The binder covers a mostly helical patch of shikimate kinase, an enzyme of the pathway that leads to aromatic amino acids, here from an uncultured bacterium. Nonpolar side chains and stretches of loop lie on this surface alongside charged groups.

The target's sequence is: MLIILFGLSGSGKNFVGEILAKEFHFHYWDADAALPEKMREAIAHKQFFTQAMRDEMTELVIKKIDALQSQHEHLVISQALYKEKNRTTLSIAFPGAIFVHVKTTLENIRTRLNKRKNGISYDYAYQISQFFEEPLLAHKILINESDQNAIIGQIKPWLVE

The binder, a miniprotein of 88 residues, starts as: QSSSSSSSSSSRRFRESVRQFIEYAERLFRRVERNLDLSDDEYRRINEKFDQLKAILRNRDFGKAKKLYRKIARELVDELFELKDEIR

Modelled complex:
């Protein structure tokens, strides 16, 4: 089974990914921690990603998922995936992957990002949030209010299908 | 032998994914149609790809169907998103 967690910076995709790893024995990979240099430089200079950067990253993610699927029956990855094109490209490469939009309140995002020592600022995250396209592809919605039991309760029905 | 009951389960999940993709791509195409004057060649190419995707649902060779799906769906999506970018 392949689960792809996506959503805004600060939505808590990593927290959900770790729950899937610990409680449901998925192998978890955070793709946002493996950005190419061009994308890391854009973040460092508070610049925005180009579509070409996003397309290139998507091809790298496909290769990595292929490698991980050869080693793990159950895989969860997390990536922001702000653009519908890139979500759709992944869905074609991996038919039957479950896309999960991890959502929380803007207040929770602000609190989480302001507490991080190493990461993007809330101001930059707010600016880039304007580029997030609402998903039109088939997906699940997971509401993350930092309650592990509530998150497990939302996930369980999807795992038995 | 490897195409027994477990393959039947995987084949069903794959076909559900293809049906969901076709519905999604049809919605994207309707948005493009509402906002652009498409050429006859553009209409023909896009409709041919939709027909090929629908034929994949009837293909009993799961390995071949998956390979064709990935090729045809990617070509369709690349064309539809290129056209969508022209709206703006």
């Amino acid at each position: 089974m392949l689960i792809i967690l996506f959503g805004l910076s600060g939505s808590g995709k990593n927290f959900v990914g770790e729950i899937l790893a610990k409680e449901f024995h998925f192998h978890y990979w955070d793709a946002d921690a493996a950005l190419p240099e061009k994308m890391r430089e854009a973040i460092a200079h508070k610049q925005f990603f180009t579509q070409a950067m996003r397309d290139e990253m998507t091809e790298l993610v496909i290769k990595k998922i292929d490698a991980l699927q050869s080693q793990h029956e159950h895989l969860v990855i997390s990536q922001a995936l702000y653009k519908e094109k890139n979500r759709t490209t992944l869905s074609i490469a991996f038919p039957g992957a479950i896309f999960v939009h991890v959502k929380t309140t803007l207040e929770n995002i602000r609190t989480r990002l302001n507490k991080r020592k190493n990461g993007i600022s809330y101001d930059y995250a707010y600016q880039i949030s304007q580029f997030f396209e609402e998903p039109l592809l088939a997906h699940k919605i997971l509401i993350n209010e930092s309650d592990q039991n509530a998150i497990i309760g939302q996930i369980k029905p999807w795992l038995v299908e | 032998q490897s195409s027994s009951s477990s393959s039947s389960s995987s084949s069903r999940r794959f076909r559900e994914s293809v049906r969901q993709f076709i519905e999604y791509a049809e919605r994207l195409f309707r948005r493009v149609e509402r906002n652009l004057d498409l050429s006859d060649d553009e209409y023909r190419r896009i409709n041919e790809k939709f027909d090929q995707l629908k034929a994949i649902l009837r293909n009993r060779d799961f390995g071949k169907a998956k390979k064709l799906y990935r090729k045809i769906a990617r070509e369709l999506v690349d064309e539809l998103f290129e056209l969508k970018d022209e709206i703006r």

Nothing here was tested in a laboratory, and every structure and every effect on binding comes from a model.

The binder's first helix lays Phe14 and Ser17 against target Pro95, Phe21 against Ile92, and Tyr24 against Glu84, Thr88 and nearby leucines. Its third helix contributes Tyr69, Arg70, Ala73, Arg74, Val77 and Phe81. Each variant is made from, and compared with, the working design, meaning the best so far.

What does changing Tyr69 to Gln and Arg70 to Phe do to the strength of the complex? It is predicted to weaken it greatly. Binder Tyr69 rests on target Ile92 and Pro95, and glutamine trades that for a hydrogen bond to the Ile92 backbone. Phe70 lies against Ile92 and Ala93 but lacks arginine's hydrogen bond to the Ala93 backbone. Either change could be responsible, and neither is kept.

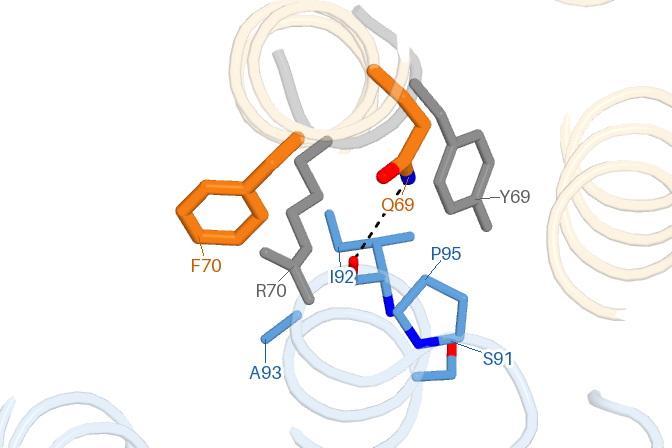
Tyr69 to Gln and Arg70 to Phe near target Ile92, Ala93 and Pro95, with old side chains gray, new ones orange and target residues blue. Each close-up shows one of several predicted models, with close polar atoms joined by dashes; the text follows the consensus of the predictions, so the two can differ.

Is the effect of Phe81 to Pro on affinity positive, negative, or null? Negative, the model says. The binder's phenylalanine leans on target Glu84 and Lys85, whereas proline finds no lasting partner, and binder Val77 also loses touch with Thr88 and Ile92. Proline has little reach and no backbone NH for helical hydrogen bonding, so it may unsettle this end of the third helix.

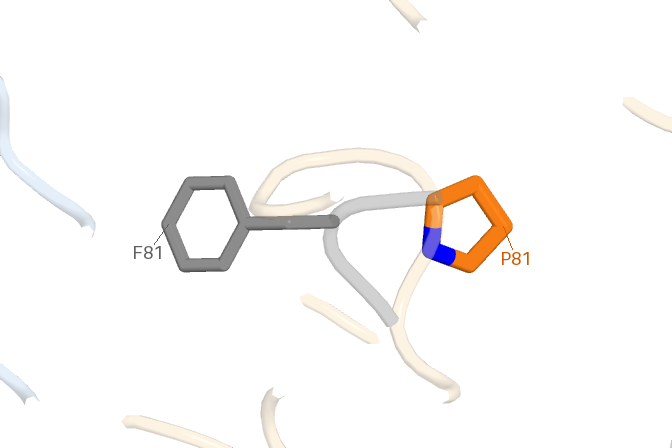
Phe81 to Pro, with the old binder laid onto the new pose and no target residue near enough to draw.

Would Phe21 to Tyr be likely to compromise the binder's hold on the target? Unlikely; the predicted hold stays about the same. The ring still sits on target Ile92 and now reaches Thr88 too. The hydroxyl seems tolerated but brings no advantage, so Phe21 stays.

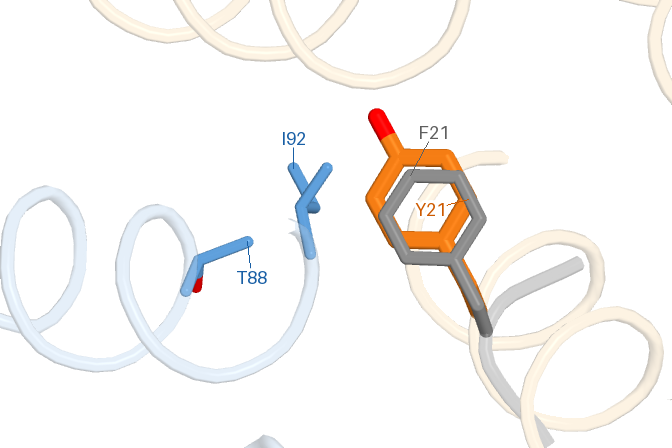
Phe21 to Tyr beside target Thr88 and Ile92.

What does Phe21 to His do to the complex? It weakens it sharply in the prediction. Histidine still meets target Ile92 and adds a hydrogen bond to Ser91, while binder Tyr24 loses its hydrogen bond to Thr88. Since tyrosine is accepted here, the likely trouble is that a smaller, more polar ring makes a poor cover for isoleucine.

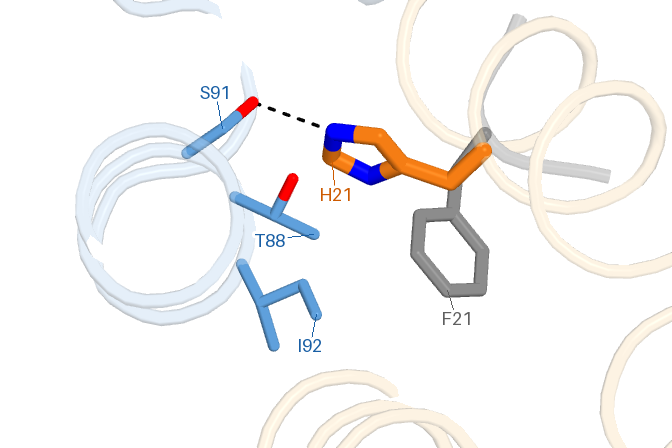
Phe21 to His among target Thr88, Ser91 and Ile92.

Is Phe14 to Tyr positive, negative, or null for affinity? Essentially null, as computed. Either ring lies on target Pro95, a favorable pairing for aromatic side chains, and Phe14 is retained. Binder Gln20 gains contact with Ala138, and Tyr24 again loses its bond to Thr88, which suggests that this loss alone does not explain the His21 result.

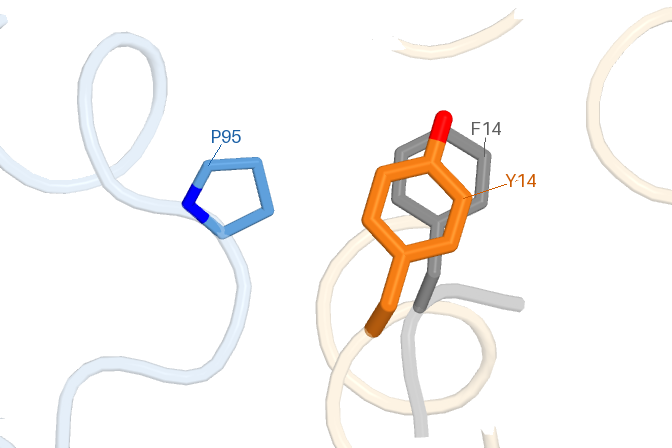
Phe14 to Tyr next to target Pro95.

Would Phe81 to Trp loosen the binder's grip? No, the grip is expected to tighten, and this variant becomes the working design. Phenylalanine touches target Glu84 and Lys85, while tryptophan touches Lys85 and Thr88. Its broader ring plausibly covers more of the lysine's hydrocarbon stem. Elsewhere, binder Lys66 settles on Pro95, Tyr24 gives up its hydrogen bond to Glu84, and Arg74 and Val77 ease away from Thr89 and Thr88, respectively.

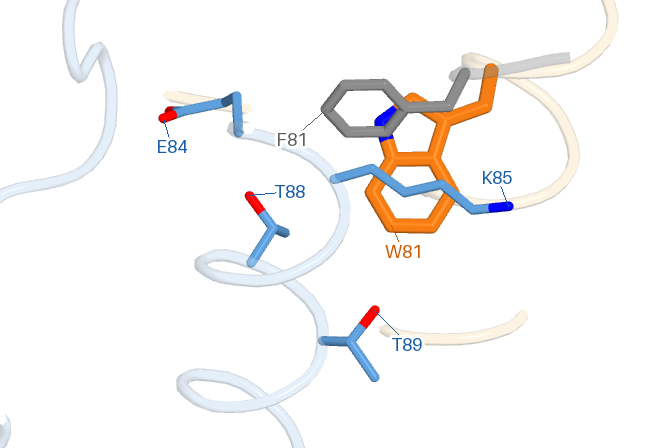
Phe81 to Trp with target Glu84, Lys85, Thr88 and Thr89.

What do Arg13 to Leu and Arg70 to Tyr together do to the strength of the complex? The model has them weakening it severely. Binder Arg13 lies against target Gly96 in the working design, but leucine only grazes Gly96 and Glu161. Tyr70 sits on Ile92 and Ala93 without arginine's backbone hydrogen bond, much as Phe70 does. A ring at position 70 is a recurring suspect, though the change at 13 may share the blame.

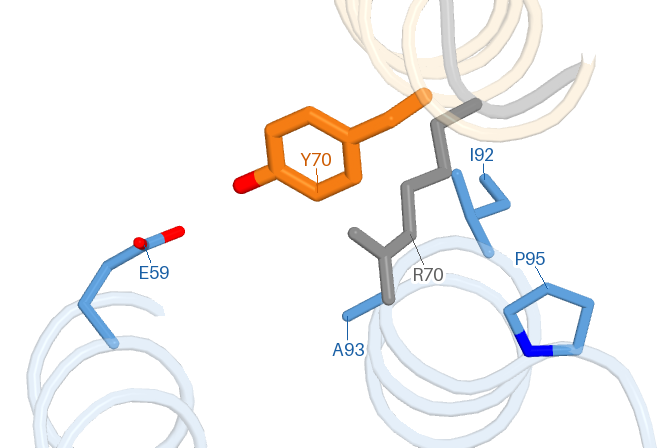
Arg70 to Tyr near target Glu59, Ile92, Ala93 and Pro95.

Is the combined effect of Phe14 to Asn and Ala73 to Val positive, negative, or null? The predicted effect is strongly negative. Binder Phe14 and Ala73 rest on target Pro95 and Ile92, respectively, but the variant cannot be placed reliably, so its contacts are unknown. Asparagine removes a nonpolar ring, and branched valine may crowd a tight spot; the two effects cannot be separated.

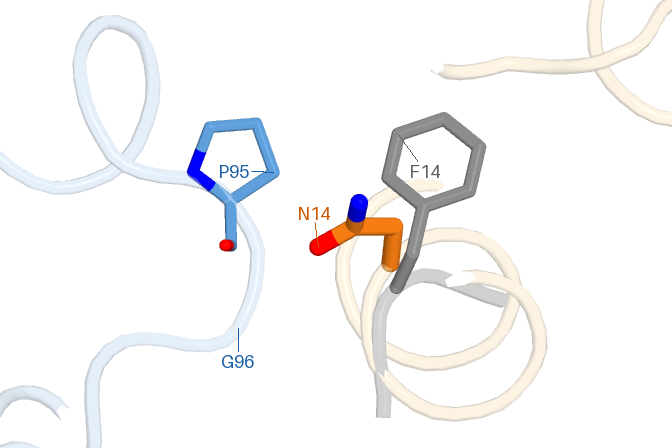
Phe14 to Asn near target Pro95 and Gly96.

Would Arg12 to Tyr with Arg13 to His compromise the hold? Yes, the model expects a looser one. Binder Arg12 only brushes target Glu161 and Arg13 rests on Gly96, while neither replacement keeps a stable contact. Reach and positive charge may both be useful near this acidic end of the target chain.

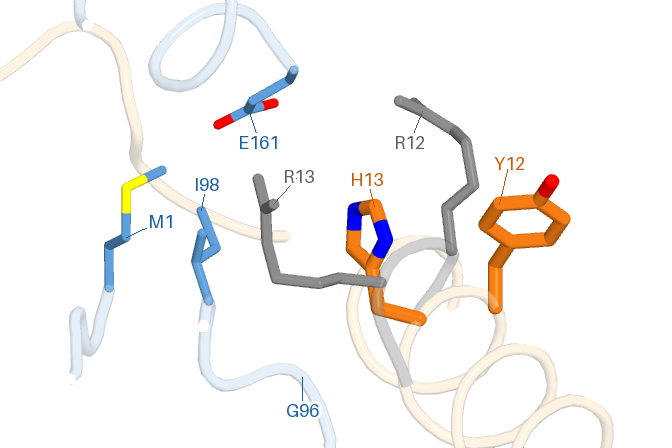
Arg12 to Tyr and Arg13 to His near target Met1, Gly96, Ile98 and Glu161.

What does Arg70 to Trp, on its own, do to the complex? Predicted binding becomes much weaker. Like the other rings tried at this binder position, tryptophan lies against target Ile92 and Ala93 and forfeits the hydrogen bond to the Ala93 backbone. This time no other change shares responsibility, strengthening the inference that a bulky aromatic group fits poorly here.

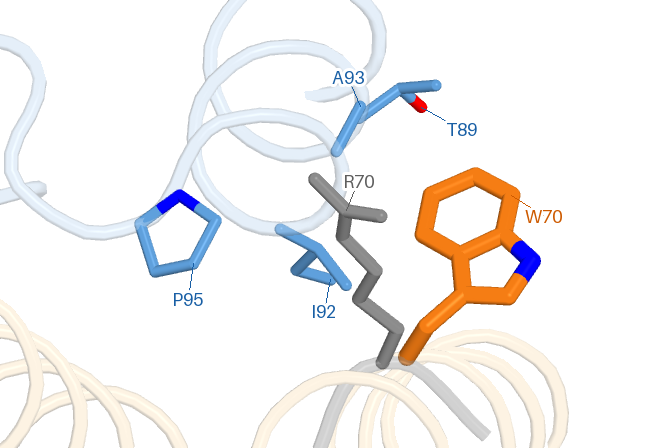
Arg70 to Trp with target Thr89, Ile92, Ala93 and Pro95.

Is the effect of Ser39 to Arg on affinity positive, negative, or null? Null in the model, so the serine stays. This position lies in a binder loop, and neither side chain engages the target in any lasting way. The added charge apparently has nothing to act on.

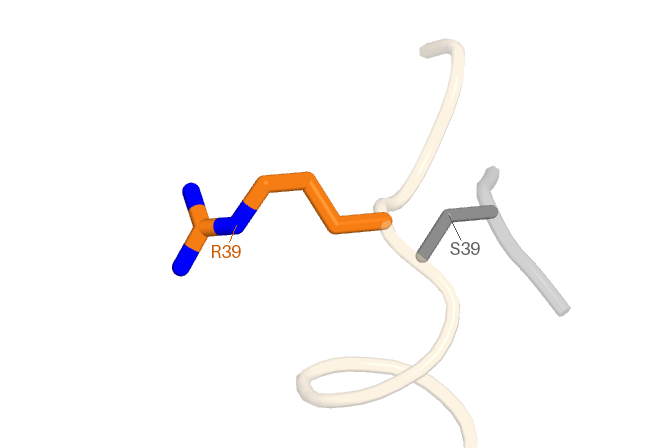
Ser39 to Arg, with no target residue close enough to be drawn.

Would Ser5 to His with Arg70 to Ile weaken the binder's hold? Probably not; the computed hold is about unchanged, and the pair is not adopted. Binder position 5 has no settled contact either way. Ile70 gives up the hydrogen bond to target Ala93 and lies against Ile92 and Pro95. That bond therefore looks dispensable, and the rings more likely suffer from their size or shape.

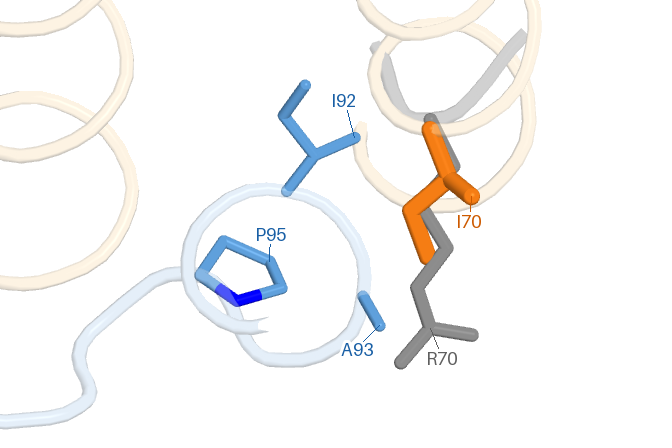
Arg70 to Ile beside target Ile92, Ala93 and Pro95.

What does Arg13 to Gln do to the strength of the complex? It weakens it, by prediction. The shorter, neutral glutamine hardly reaches target Gly96. Binder Tyr24 slips off Thr88 and Lys66 off Pro95, although Val77 gains Thr88 and Trp81 gains Glu84. This isolated change supports a role for arginine's length or charge, in keeping with the variants carrying Leu13 and His13.

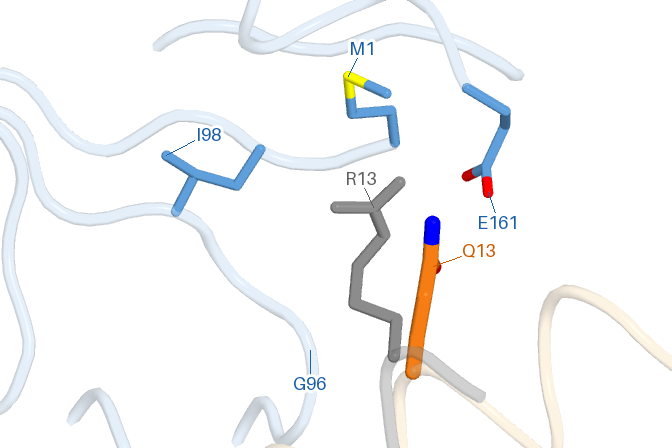
Arg13 to Gln near target Met1, Gly96, Ile98 and Glu161.

Are Lys66 to Met and Arg74 to Tyr together positive, negative, or null for affinity? They are computed to be about null, and neither is carried forward. Binder Met66 keeps only a faint touch on target Pro95, where lysine rests. Arg74 just skims Glu59, Thr89 and Ile92 in the working design, whereas tyrosine lies on Thr89, Ile92 and Ala93 and hydrogen-bonds to the backbones of Thr89 and Ala93. The richer contacts bring no net gain, though the two changes could be offsetting each other.

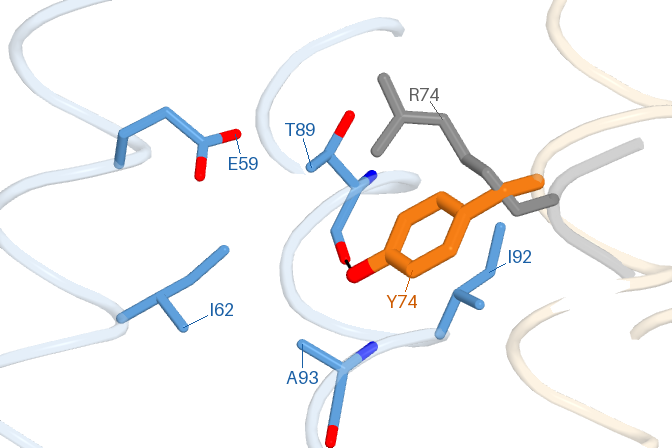
Arg74 to Tyr among target Glu59, Ile62, Thr89, Ile92 and Ala93.

Would Ala73 to Gly with Val77 to Ile compromise the hold? Unlikely; the predicted hold tightens, and this becomes the working design. Both binder positions face target Ile92. Glycine almost withdraws from it, the larger Ile77 keeps the contact valine had, and binder Tyr24 loses touch with Thr88. Less bulk at one helical turn and more at the next may seat Ile92 better, but the contacts do not establish this, and neither change is tried alone.

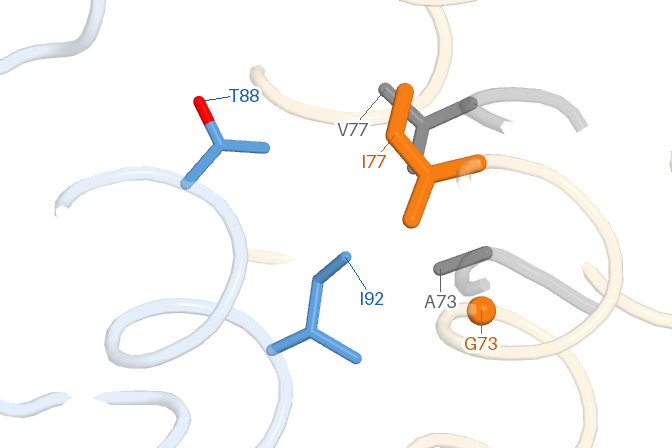
Ala73 to Gly and Val77 to Ile with target Thr88 and Ile92.

What does returning Trp81 to Phe do to the complex? It weakens the modelled binding. Binder Trp81 now rests only on target Lys85, while phenylalanine touches both Glu84 and Lys85. Touching more residues is evidently not enough, and the breadth of the ring may matter more.

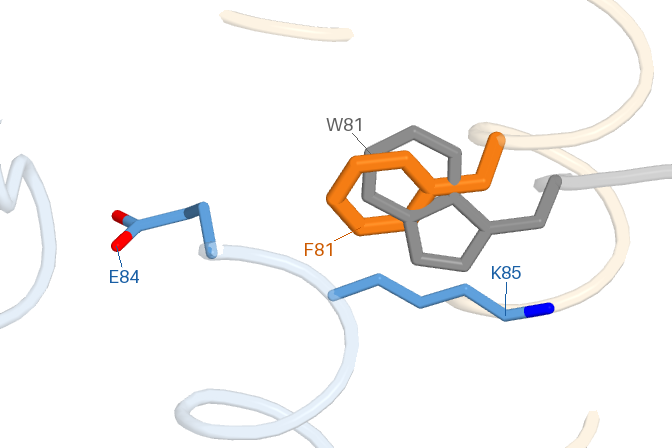
Trp81 to Phe beside target Glu84 and Lys85.

Is Glu79 to Leu, combined with Trp81 to Phe, positive, negative, or null for affinity? Negative, according to the model. Binder position 79 makes no lasting contact as either residue, and Phe81 again lies on target Glu84 and Lys85. The smaller ring is probably enough to account for the loss, and leucine does not make up for it.

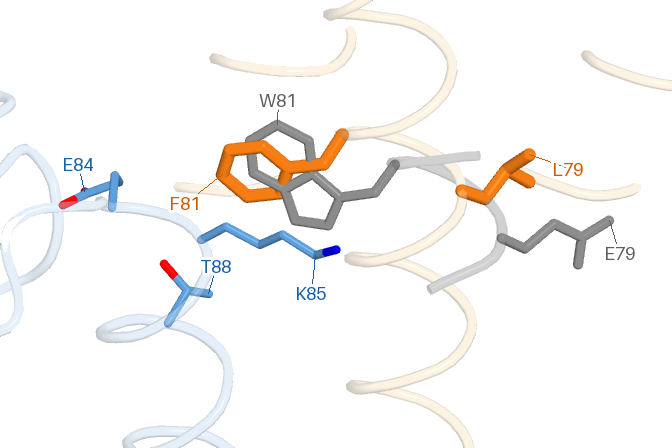
Glu79 to Leu and Trp81 to Phe near target Glu84, Lys85 and Thr88.

The best design overall carries Ala73 to Gly, Val77 to Ile and Phe81 to Trp. It is predicted to bind better than the starting design, with a confidently modelled interface.

Its sequence is: QSSSSSSSSSSRRFRESVRQFIEYAERLFRRVERNLDLSDDEYRRINEKFDQLKAILRNRDFGKAKKLYRKIGRELIDELWELKDEIR

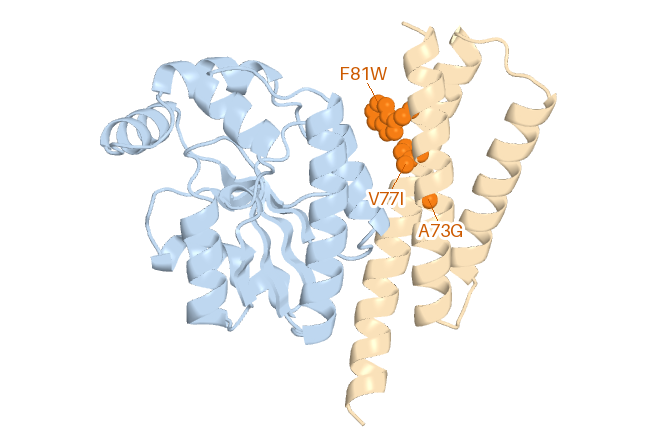
The final complex, with the target pale blue, the binder pale orange and the side chains that differ from the start as orange spheres.

On this target, the predictions favor nonpolar cover for Ile92 and Pro95. Binder Phe21, Tyr69 and Ile77 surround Ile92, while Phe14, Ser17, Lys66 and Tyr69 meet Pro95. Phenylalanine or tyrosine serves at binder positions 14 and 21, and Gly73 with Ile77 is favored as a pair. At the edges, the preferred residues are tryptophan at 81, against target Lys85, and arginine at 13, against target Gly96. Binder Arg70 and Arg74 form salt bridges with target Asp66 and Glu59, respectively, though variants with Ile70 or Tyr74 fare about as well.

The predictions argue against aromatic rings at binder position 70, histidine at 21, proline at 81 and shorter replacements for Arg13. They also disfavor Gln69 and the pairing of Asn14 with Val73, though these are seen only in double changes. Throughout, a well-fitting side chain appears to count for more than an extra hydrogen bond.